# A nanobody against the type IV secretion protein Rhs

The chemical problem at this site on the type IV secretion protein Rhs, from Enterobacteriaceae, was how to cover a set of β-strands bearing tryptophans, tyrosines and aliphatic side chains. Such a surface is largely hydrophobic, yet its rings also carry polar groups that need water or another hydrogen-bond partner.

The target sequence, possibly a single domain, was: MTMHREPGGERYYYTWAWFEGPDDAAWRVTGHHTDSGEQYRLDWNLAERSLCVTDSLGRTRCHWWDAQGLVTAYRDEAGQMTTFPLER

The starting nanobody was: QVQLQESGGGLVQAGGSLRLSCAASGNTDSIYPMGWYRQAPGKEREFVAGIFDDVNPHYADSVKGRFTISRDNAKNTVYLQMNSLKPEDTAVYYCAVTVPSPRSPYEIKTYWGQGTQVTVSS

A model of the two together, with the target as the first chain:
């Protein structure tokens, strides 16, 4: 677990895991919480090139990217999808 | 704000050994993932070894069994012990550290050293 302190004393905590995907291999954050009680879970799916972030209230938002790392879609906590056209 | 200082590169004969060091300074109040990458002329930069803490290292297949990554948390320094060196290990070796954003946990910043040359002669 990594802890990071901002000026003013707020502490931020991170959990990490090692991921090997089609594009790279890297350490990625899988969890984040603060002293104030905010909590987030990060669910990476590298085969689908997606990340979903779920907060402590169970609200989830997701985004997707292409093989070049450009974001192609986003789904907000209300379930509304936004897509970004590729000019190719 | 993180600064990386690499050292330990040089010229060595095949079969020899070198030890690279990378000291991190700045926003280093905690343990962050650190690692080594290398780039040979005409090739893309490739992962060599990475370590989050002193118990969980990862290696590229091409260096497993020959290279060992370790860290000294008191000095915020990571080491790469390179044994049984081969001419194909010749490259510029870069140290890297990954620092997460406090308010955007999926936004990370990677800081890179300036690189140190390793040359392995046959």
């Amino acid at each position: 677990m990594t802890m990071h302190r901002e000026p003013g004393g707020e502490r931020y905590y991170y959990t990490w895991a090692w991921f090997e995907g089609p594009d790279d291999a890297a350490w990625r954050v899988t969890g984040h919480h603060t002293d104030s009680g905010e909590q987030y879970r990060l669910d990476w799916n590298l085969a689908e090139r997606s990340l979903c972030v779920t907060d402590s209230l169970g609200r989830t938002r997701c985004h997707w990217w292409d093989a070049q790392g450009l974001v192609t879609a986003y789904r907000d906590e209300a379930g509304q999808m936004t897509t970004f056209p590729l000019e190719r | 704000q993180v600064q990386l200082q690499e050292s330990g590169g040089g010229l060595v004969q095949a079969g020899g050994s070198l030890r690279l060091s990378c000291a991190a300074s700045g926003n280093t109040d905690s343990i962050y993932p650190m690692g080594w990458y290398r780039q040979a002329p005409g090739k893309e930069r490739e992962f060599v070894a990475g370590i989050f803490d002193d118990v969980n290292p990862h290696y590229a297949d091409s260096v497993k069994g020959r290279f060992t990554i370790s860290r000294d948390n008191a000095k915020n320094t990571v080491y790469l012990q390179m044994n049984s060196l081969k001419p194909e290990d010749t490259a510029v070796y870069y140290c890297a550290v990954t620092v997460p954003s406090p308010r955007s946990p999926y936004e990370i910043k990677t800081y890179w050293g300036q690189g140190t040359q390793v040359t392995v002669s046959s």

All structures and effects described here came from computation, with no experimental measurement. Residues are numbered sequentially along each chain, rather than by an antibody scheme. Each round made substitutions in the best nanobody so far, called the parent sequence.

1. With tryptophan in place of Pro100, the computed binding was weaker. This CDR3 proline had rested against the target's Tyr14 and Trp16, and the variant could not be placed reliably. The large indole may have fitted poorly where a compact ring had sat.

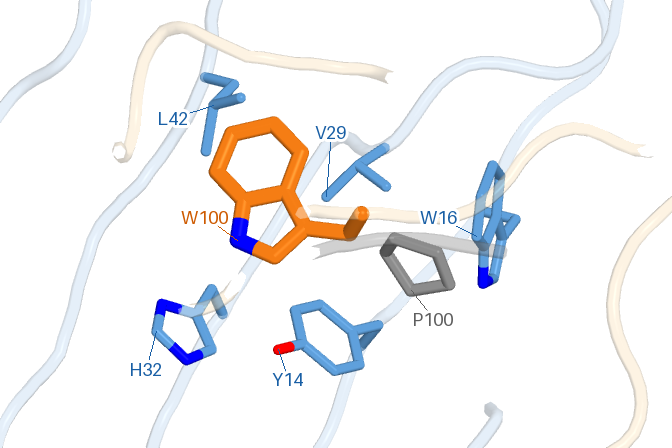
Tryptophan (orange) in place of Pro100 (gray), with target residues Tyr14, Trp16, Val29, His32 and Leu42 in blue. These views use one predicted model apiece and draw its polar contacts as dashes; the description keeps to bonds found in a majority of the models.

2. With leucine in place of Thr98, the target was predicted to be engaged better than by the parent sequence. In CDR3, threonine had packed against target Trp16, whereas leucine only grazed Trp16 and Trp27. However, the binder's Tyr106 gained contact with target Trp44, and its Ile108 with target Trp16, so the benefit may have come from the loop settling differently. Leucine was carried forward.

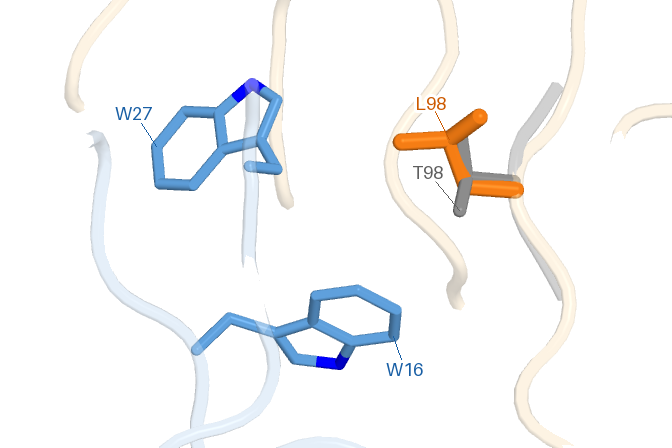
Leucine in place of Thr98, with target Trp16 and Trp27.

3. What methionine in place of Pro100 did to predicted binding was reduce it sharply. No dependable pose emerged. Methionine is hydrophobic and flexible, which suggested that hydrophobicity alone could not replace proline's fit against target Tyr14 and Trp16.

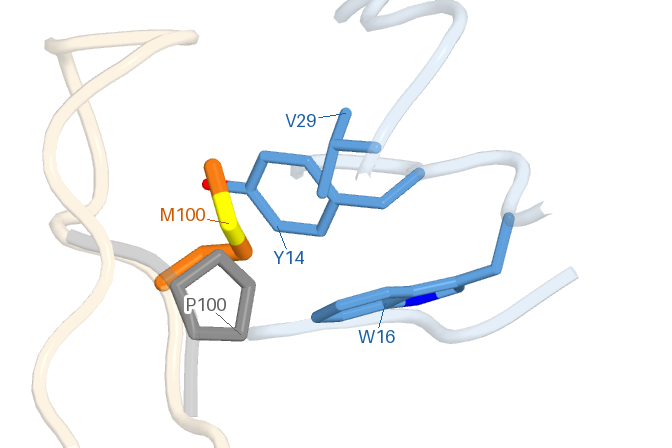
Methionine in place of Pro100, with target Tyr14, Trp16 and Val29.

4. Introduced into CDR2, valine in place of His58 lowered the predicted affinity. Histidine had touched both Trp18 and Trp27 of the target, but the shorter valine reached only Trp18. Some contacts formed elsewhere, while the binder's Ser30 and Ile31 lost hydrogen bonds to target Met3 and Thr2, respectively. Histidine stayed.

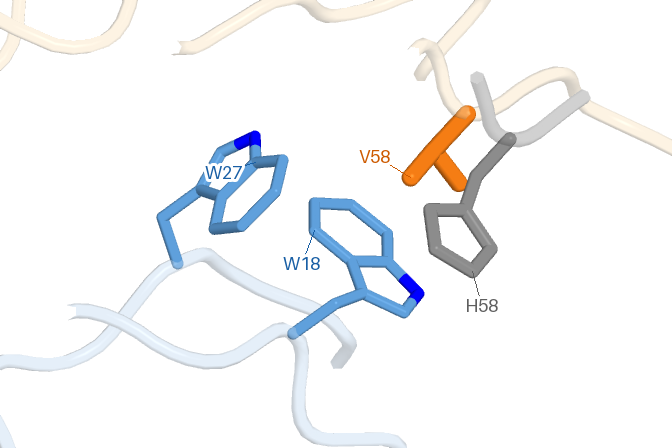
Valine in place of His58, with target Trp18 and Trp27.

5. For glycine in place of Tyr106, the computed binding was tighter. The CDR3 tyrosine had lain against target Trp44 and Leu51, while glycine merely brushed Leu42 and Trp44. Next door, the binder's Pro105 exchanged contacts with target Tyr14 and His32 for Tyr40 and Val53. Removing the ring, or freeing the backbone, perhaps let that proline seat better. Glycine joined the parent sequence.

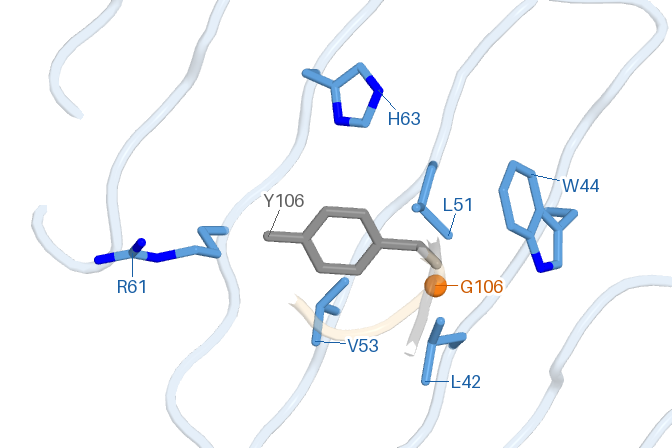
Glycine in place of Tyr106, with target Leu42, Trp44, Leu51, Val53, Arg61 and His63.

6. With aspartate in place of Ile51, leucine in place of Phe52, glutamate in place of Pro100 and valine in place of Gly106, the modelled engagement was far worse. In the parent sequence, Phe52 had covered target Trp16 and Trp27, and Pro100 target Tyr14 and Trp16; the other two made only slight contact. The variant had no trustworthy pose. Losing the proline was a plausible cause, but no substitution could be singled out.

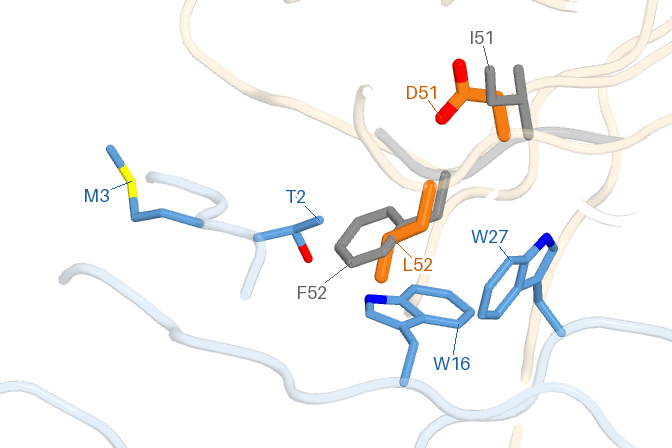
Leucine in place of Phe52 and aspartate in place of Ile51, with target Thr2, Met3, Trp16 and Trp27.

7. Together, proline in place of Ser30, valine in place of Ile31, aspartate in place of Pro33 and histidine in place of Phe52 greatly reduced predicted binding. The first two positions had held no stable contact, but Pro33 in CDR1 and Phe52 in CDR2 had both leaned on target Trp16 and Trp27. More polar groups may have suited those rings poorly, although without a reliable pose this remained conjecture.

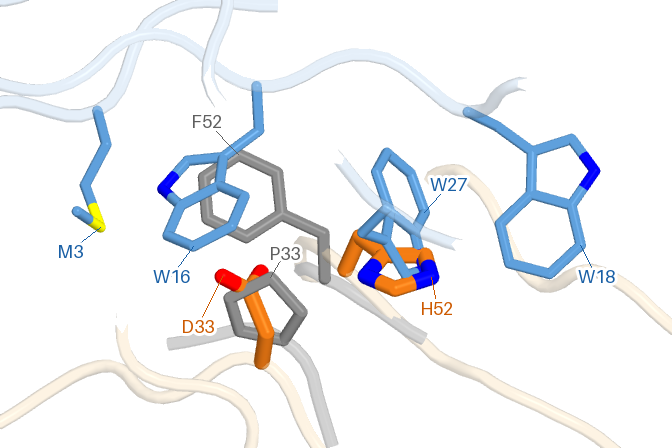
Histidine in place of Phe52 and aspartate in place of Pro33, overlaid on the earlier design's pose, with target Met3, Trp16, Trp18 and Trp27.

8. Introduced into the binder, glutamate in place of His58 compromised the expected affinity. It kept contact with target Trp18 and Trp27 and added a hydrogen bond to Trp18, but brought its negative charge near target Glu20. The binder's Pro105 also lost contact with target Val53. Either cost might have outweighed the new bond in this parent sequence.

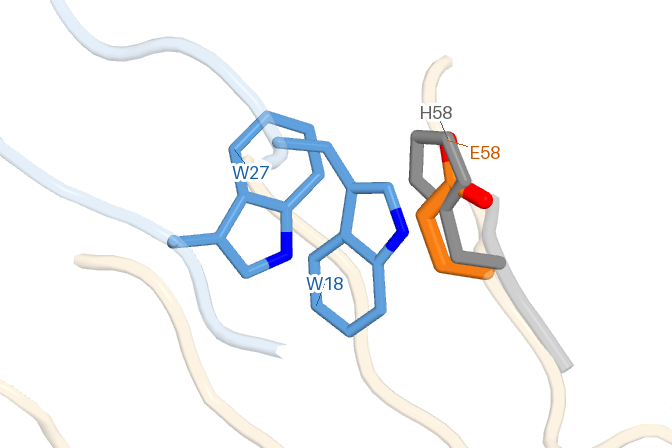
Glutamate in place of His58, with target Trp18 and Trp27.

9. For phenylalanine in place of Asp29, valine in place of Pro33, asparagine in place of Leu98 and arginine in place of Pro105, the computed binding was much weaker. Asp29 had only skimmed target Arg5, but Pro33 and Leu98 had met target tryptophans, and Pro105 had nestled against target Tyr40, Leu42 and Val53. No convincing pose was found. A long, charged arginine seemed ill suited to that hydrophobic patch, though its effect was not isolated.

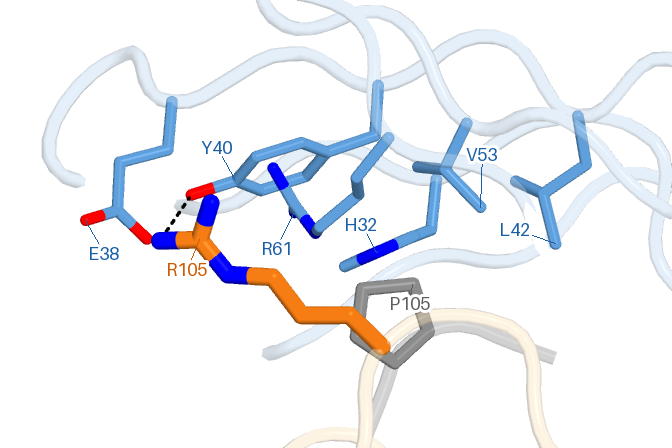
Arginine in place of Pro105, with target His32, Glu38, Tyr40, Leu42, Val53 and Arg61.

10. With asparagine in place of Gly50, the target was predicted to be engaged less well. The CDR2 glycine had scarcely reached target Trp27, whereas asparagine packed against Trp18 and Trp27 and hydrogen-bonded to the latter. These added contacts did not explain the decline, and glycine stayed.

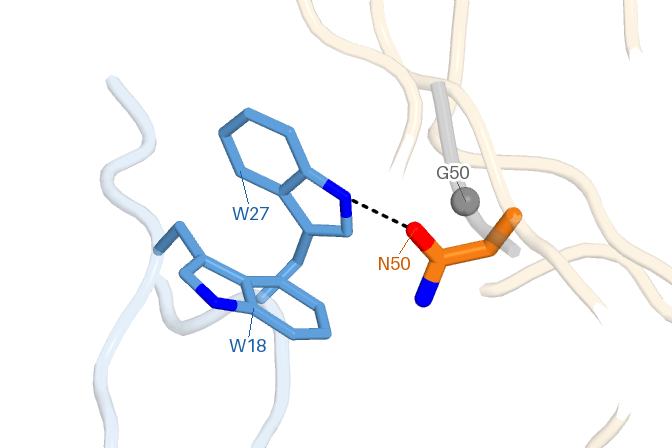
Asparagine in place of Gly50, with target Trp18 and Trp27.

11. The combined effect of alanine in place of Ile31, aspartate in place of Phe52, threonine in place of Pro57 and arginine in place of Ser104 was to improve predicted binding. Position 31 gained a backbone hydrogen bond to target Thr2, while position 52 kept target Trp27 but gave up Trp16. The binder's neighbouring Asp53 now touched target Met1 and hydrogen-bonded to the backbone of Met1 and Thr2. Positions 57 and 104 made no lasting contact before or after. The new polar bonds may have more than repaid the lost aromatic packing, but the credit belonged to the group, and all four were kept.

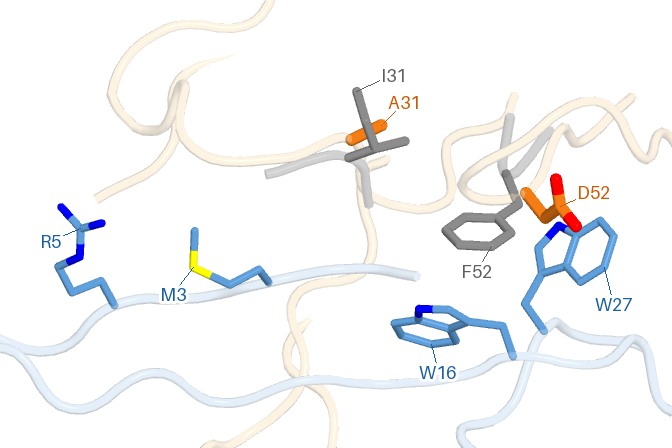
Aspartate in place of Phe52 and alanine in place of Ile31, with target Met3, Arg5, Trp16 and Trp27.

12. Introduced into this new parent sequence, glutamate in place of His58 roughly conserved the predicted affinity. Like histidine, it lay against target Trp18 and Trp27. It again approached target Glu20, so that charge pairing was apparently not always costly. Unlike in round 8, no contact was lost elsewhere. Histidine was retained.

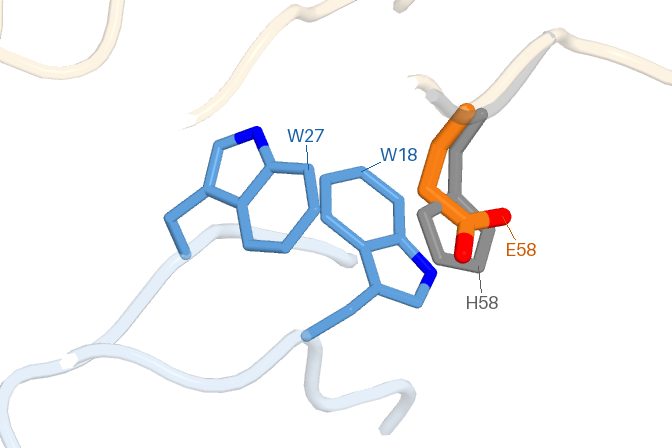
Glutamate in place of His58, beside target Trp18 and Trp27.

13. For glycine in place of Val55, the computed binding was essentially unaltered. Neither residue made stable contact from this CDR2 position. The binder's Ala31 and Asp53 each lost a hydrogen bond to target Thr2, while Asp53 gained packing against it, perhaps in compensation. Valine stayed.

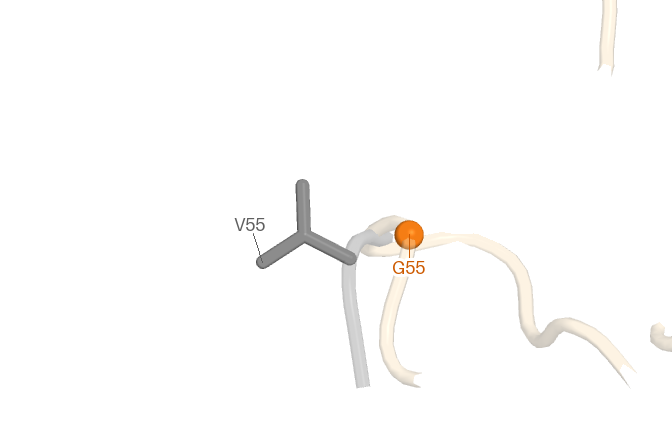
Glycine in place of Val55, with no target residue near enough to be drawn.

14. With isoleucine in place of Asn27, the modelled engagement was about as good as that of the parent sequence. The CDR1 asparagine had lightly touched target His4, and isoleucine made no persistent contact, so little seemed to be at stake. The substitution was not kept.

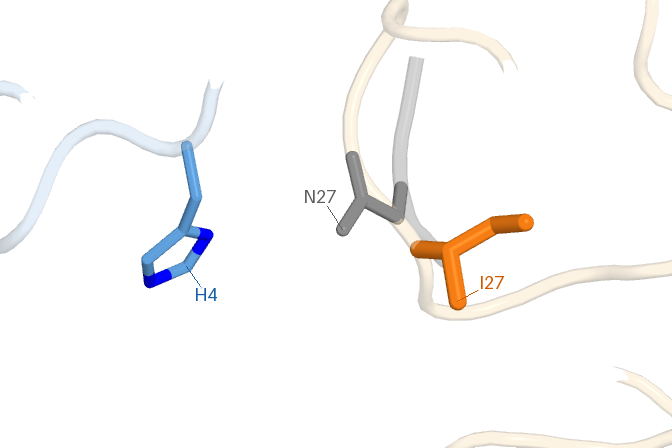
Isoleucine in place of Asn27, with target His4.

15. What leucine in place of Pro100 did to predicted binding was reduce it severely. Proline's packing against target Tyr14 and Trp16 gave way to an uncertain pose, as with tryptophan and methionine. The likeliest reading was that proline supplied both a compact shape and a backbone constraint that organized CDR3.

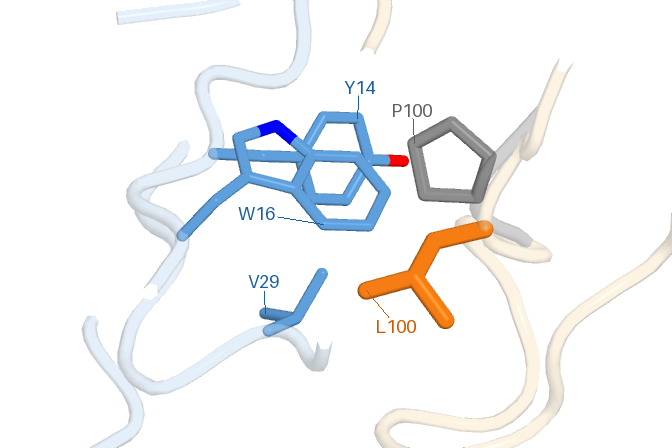
Leucine in place of Pro100, with target Tyr14, Trp16 and Val29.

16. Introduced into CDR3, glutamine in place of Arg103 left the expected affinity about the same. Arginine had made only glancing contact with target Glu6, and glutamine held none steadily, suggesting that the opposite charges had contributed little. The parent sequence stood.

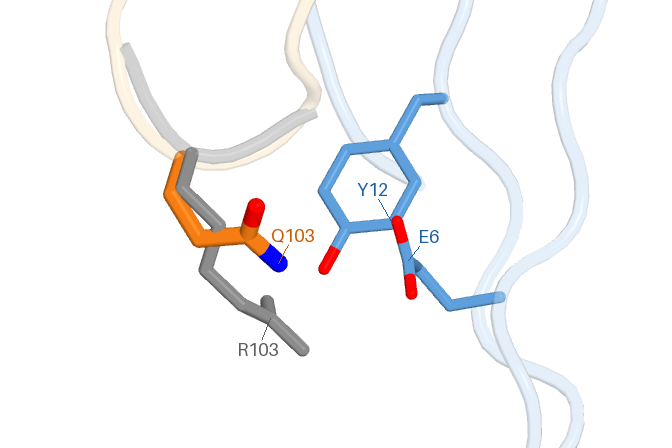
Glutamine in place of Arg103, with target Glu6 and Tyr12.

The best design overall came from round 11: QVQLQESGGGLVQAGGSLRLSCAASGNTDSAYPMGWYRQAPGKEREFVAGIDDDVNTHYADSVKGRFTISRDNAKNTVYLQMNSLKPEDTAVYYCAVLVPSPRRPGEIKTYWGQGTQVTVSS

It carried Ala31, Asp52, Thr57, Leu98, Arg104 and Gly106. Its predicted binding was far better than that of the starting nanobody, with moderate confidence in the modelled interface.

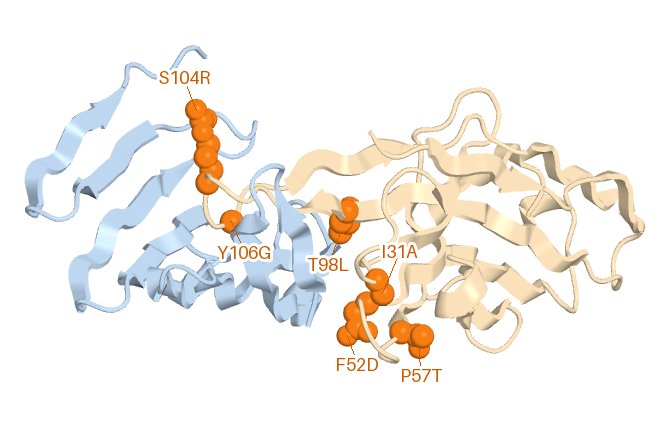
The final complex, with the target pale blue, the binder pale orange and the side chains that differ from the start as orange spheres.

The predictions favored a binder that laid compact rings against the target's aromatic and aliphatic side chains: Pro33 on target Trp16 and Trp27, Pro100 on target Tyr14 and Trp16, and Pro105 on target His32, Tyr40, Leu42 and Val53. The evidence was firmest for Pro100, the only one of these changed alone. Around them, the preferred binder residues were a hydrophobic leucine at 98, glycine rather than tyrosine at 106, and a histidine at 58 spanning target Trp18 and Trp27, with framework Phe47 also meeting Trp18. At the start of the target chain, the favored design made hydrogen bonds through its Ser30, Ala31, Tyr32 and Asp53. The predictions argued against larger side chains at binder position 100, valine at 58 and asparagine at 50, and offered no gain for an acid near target Glu20.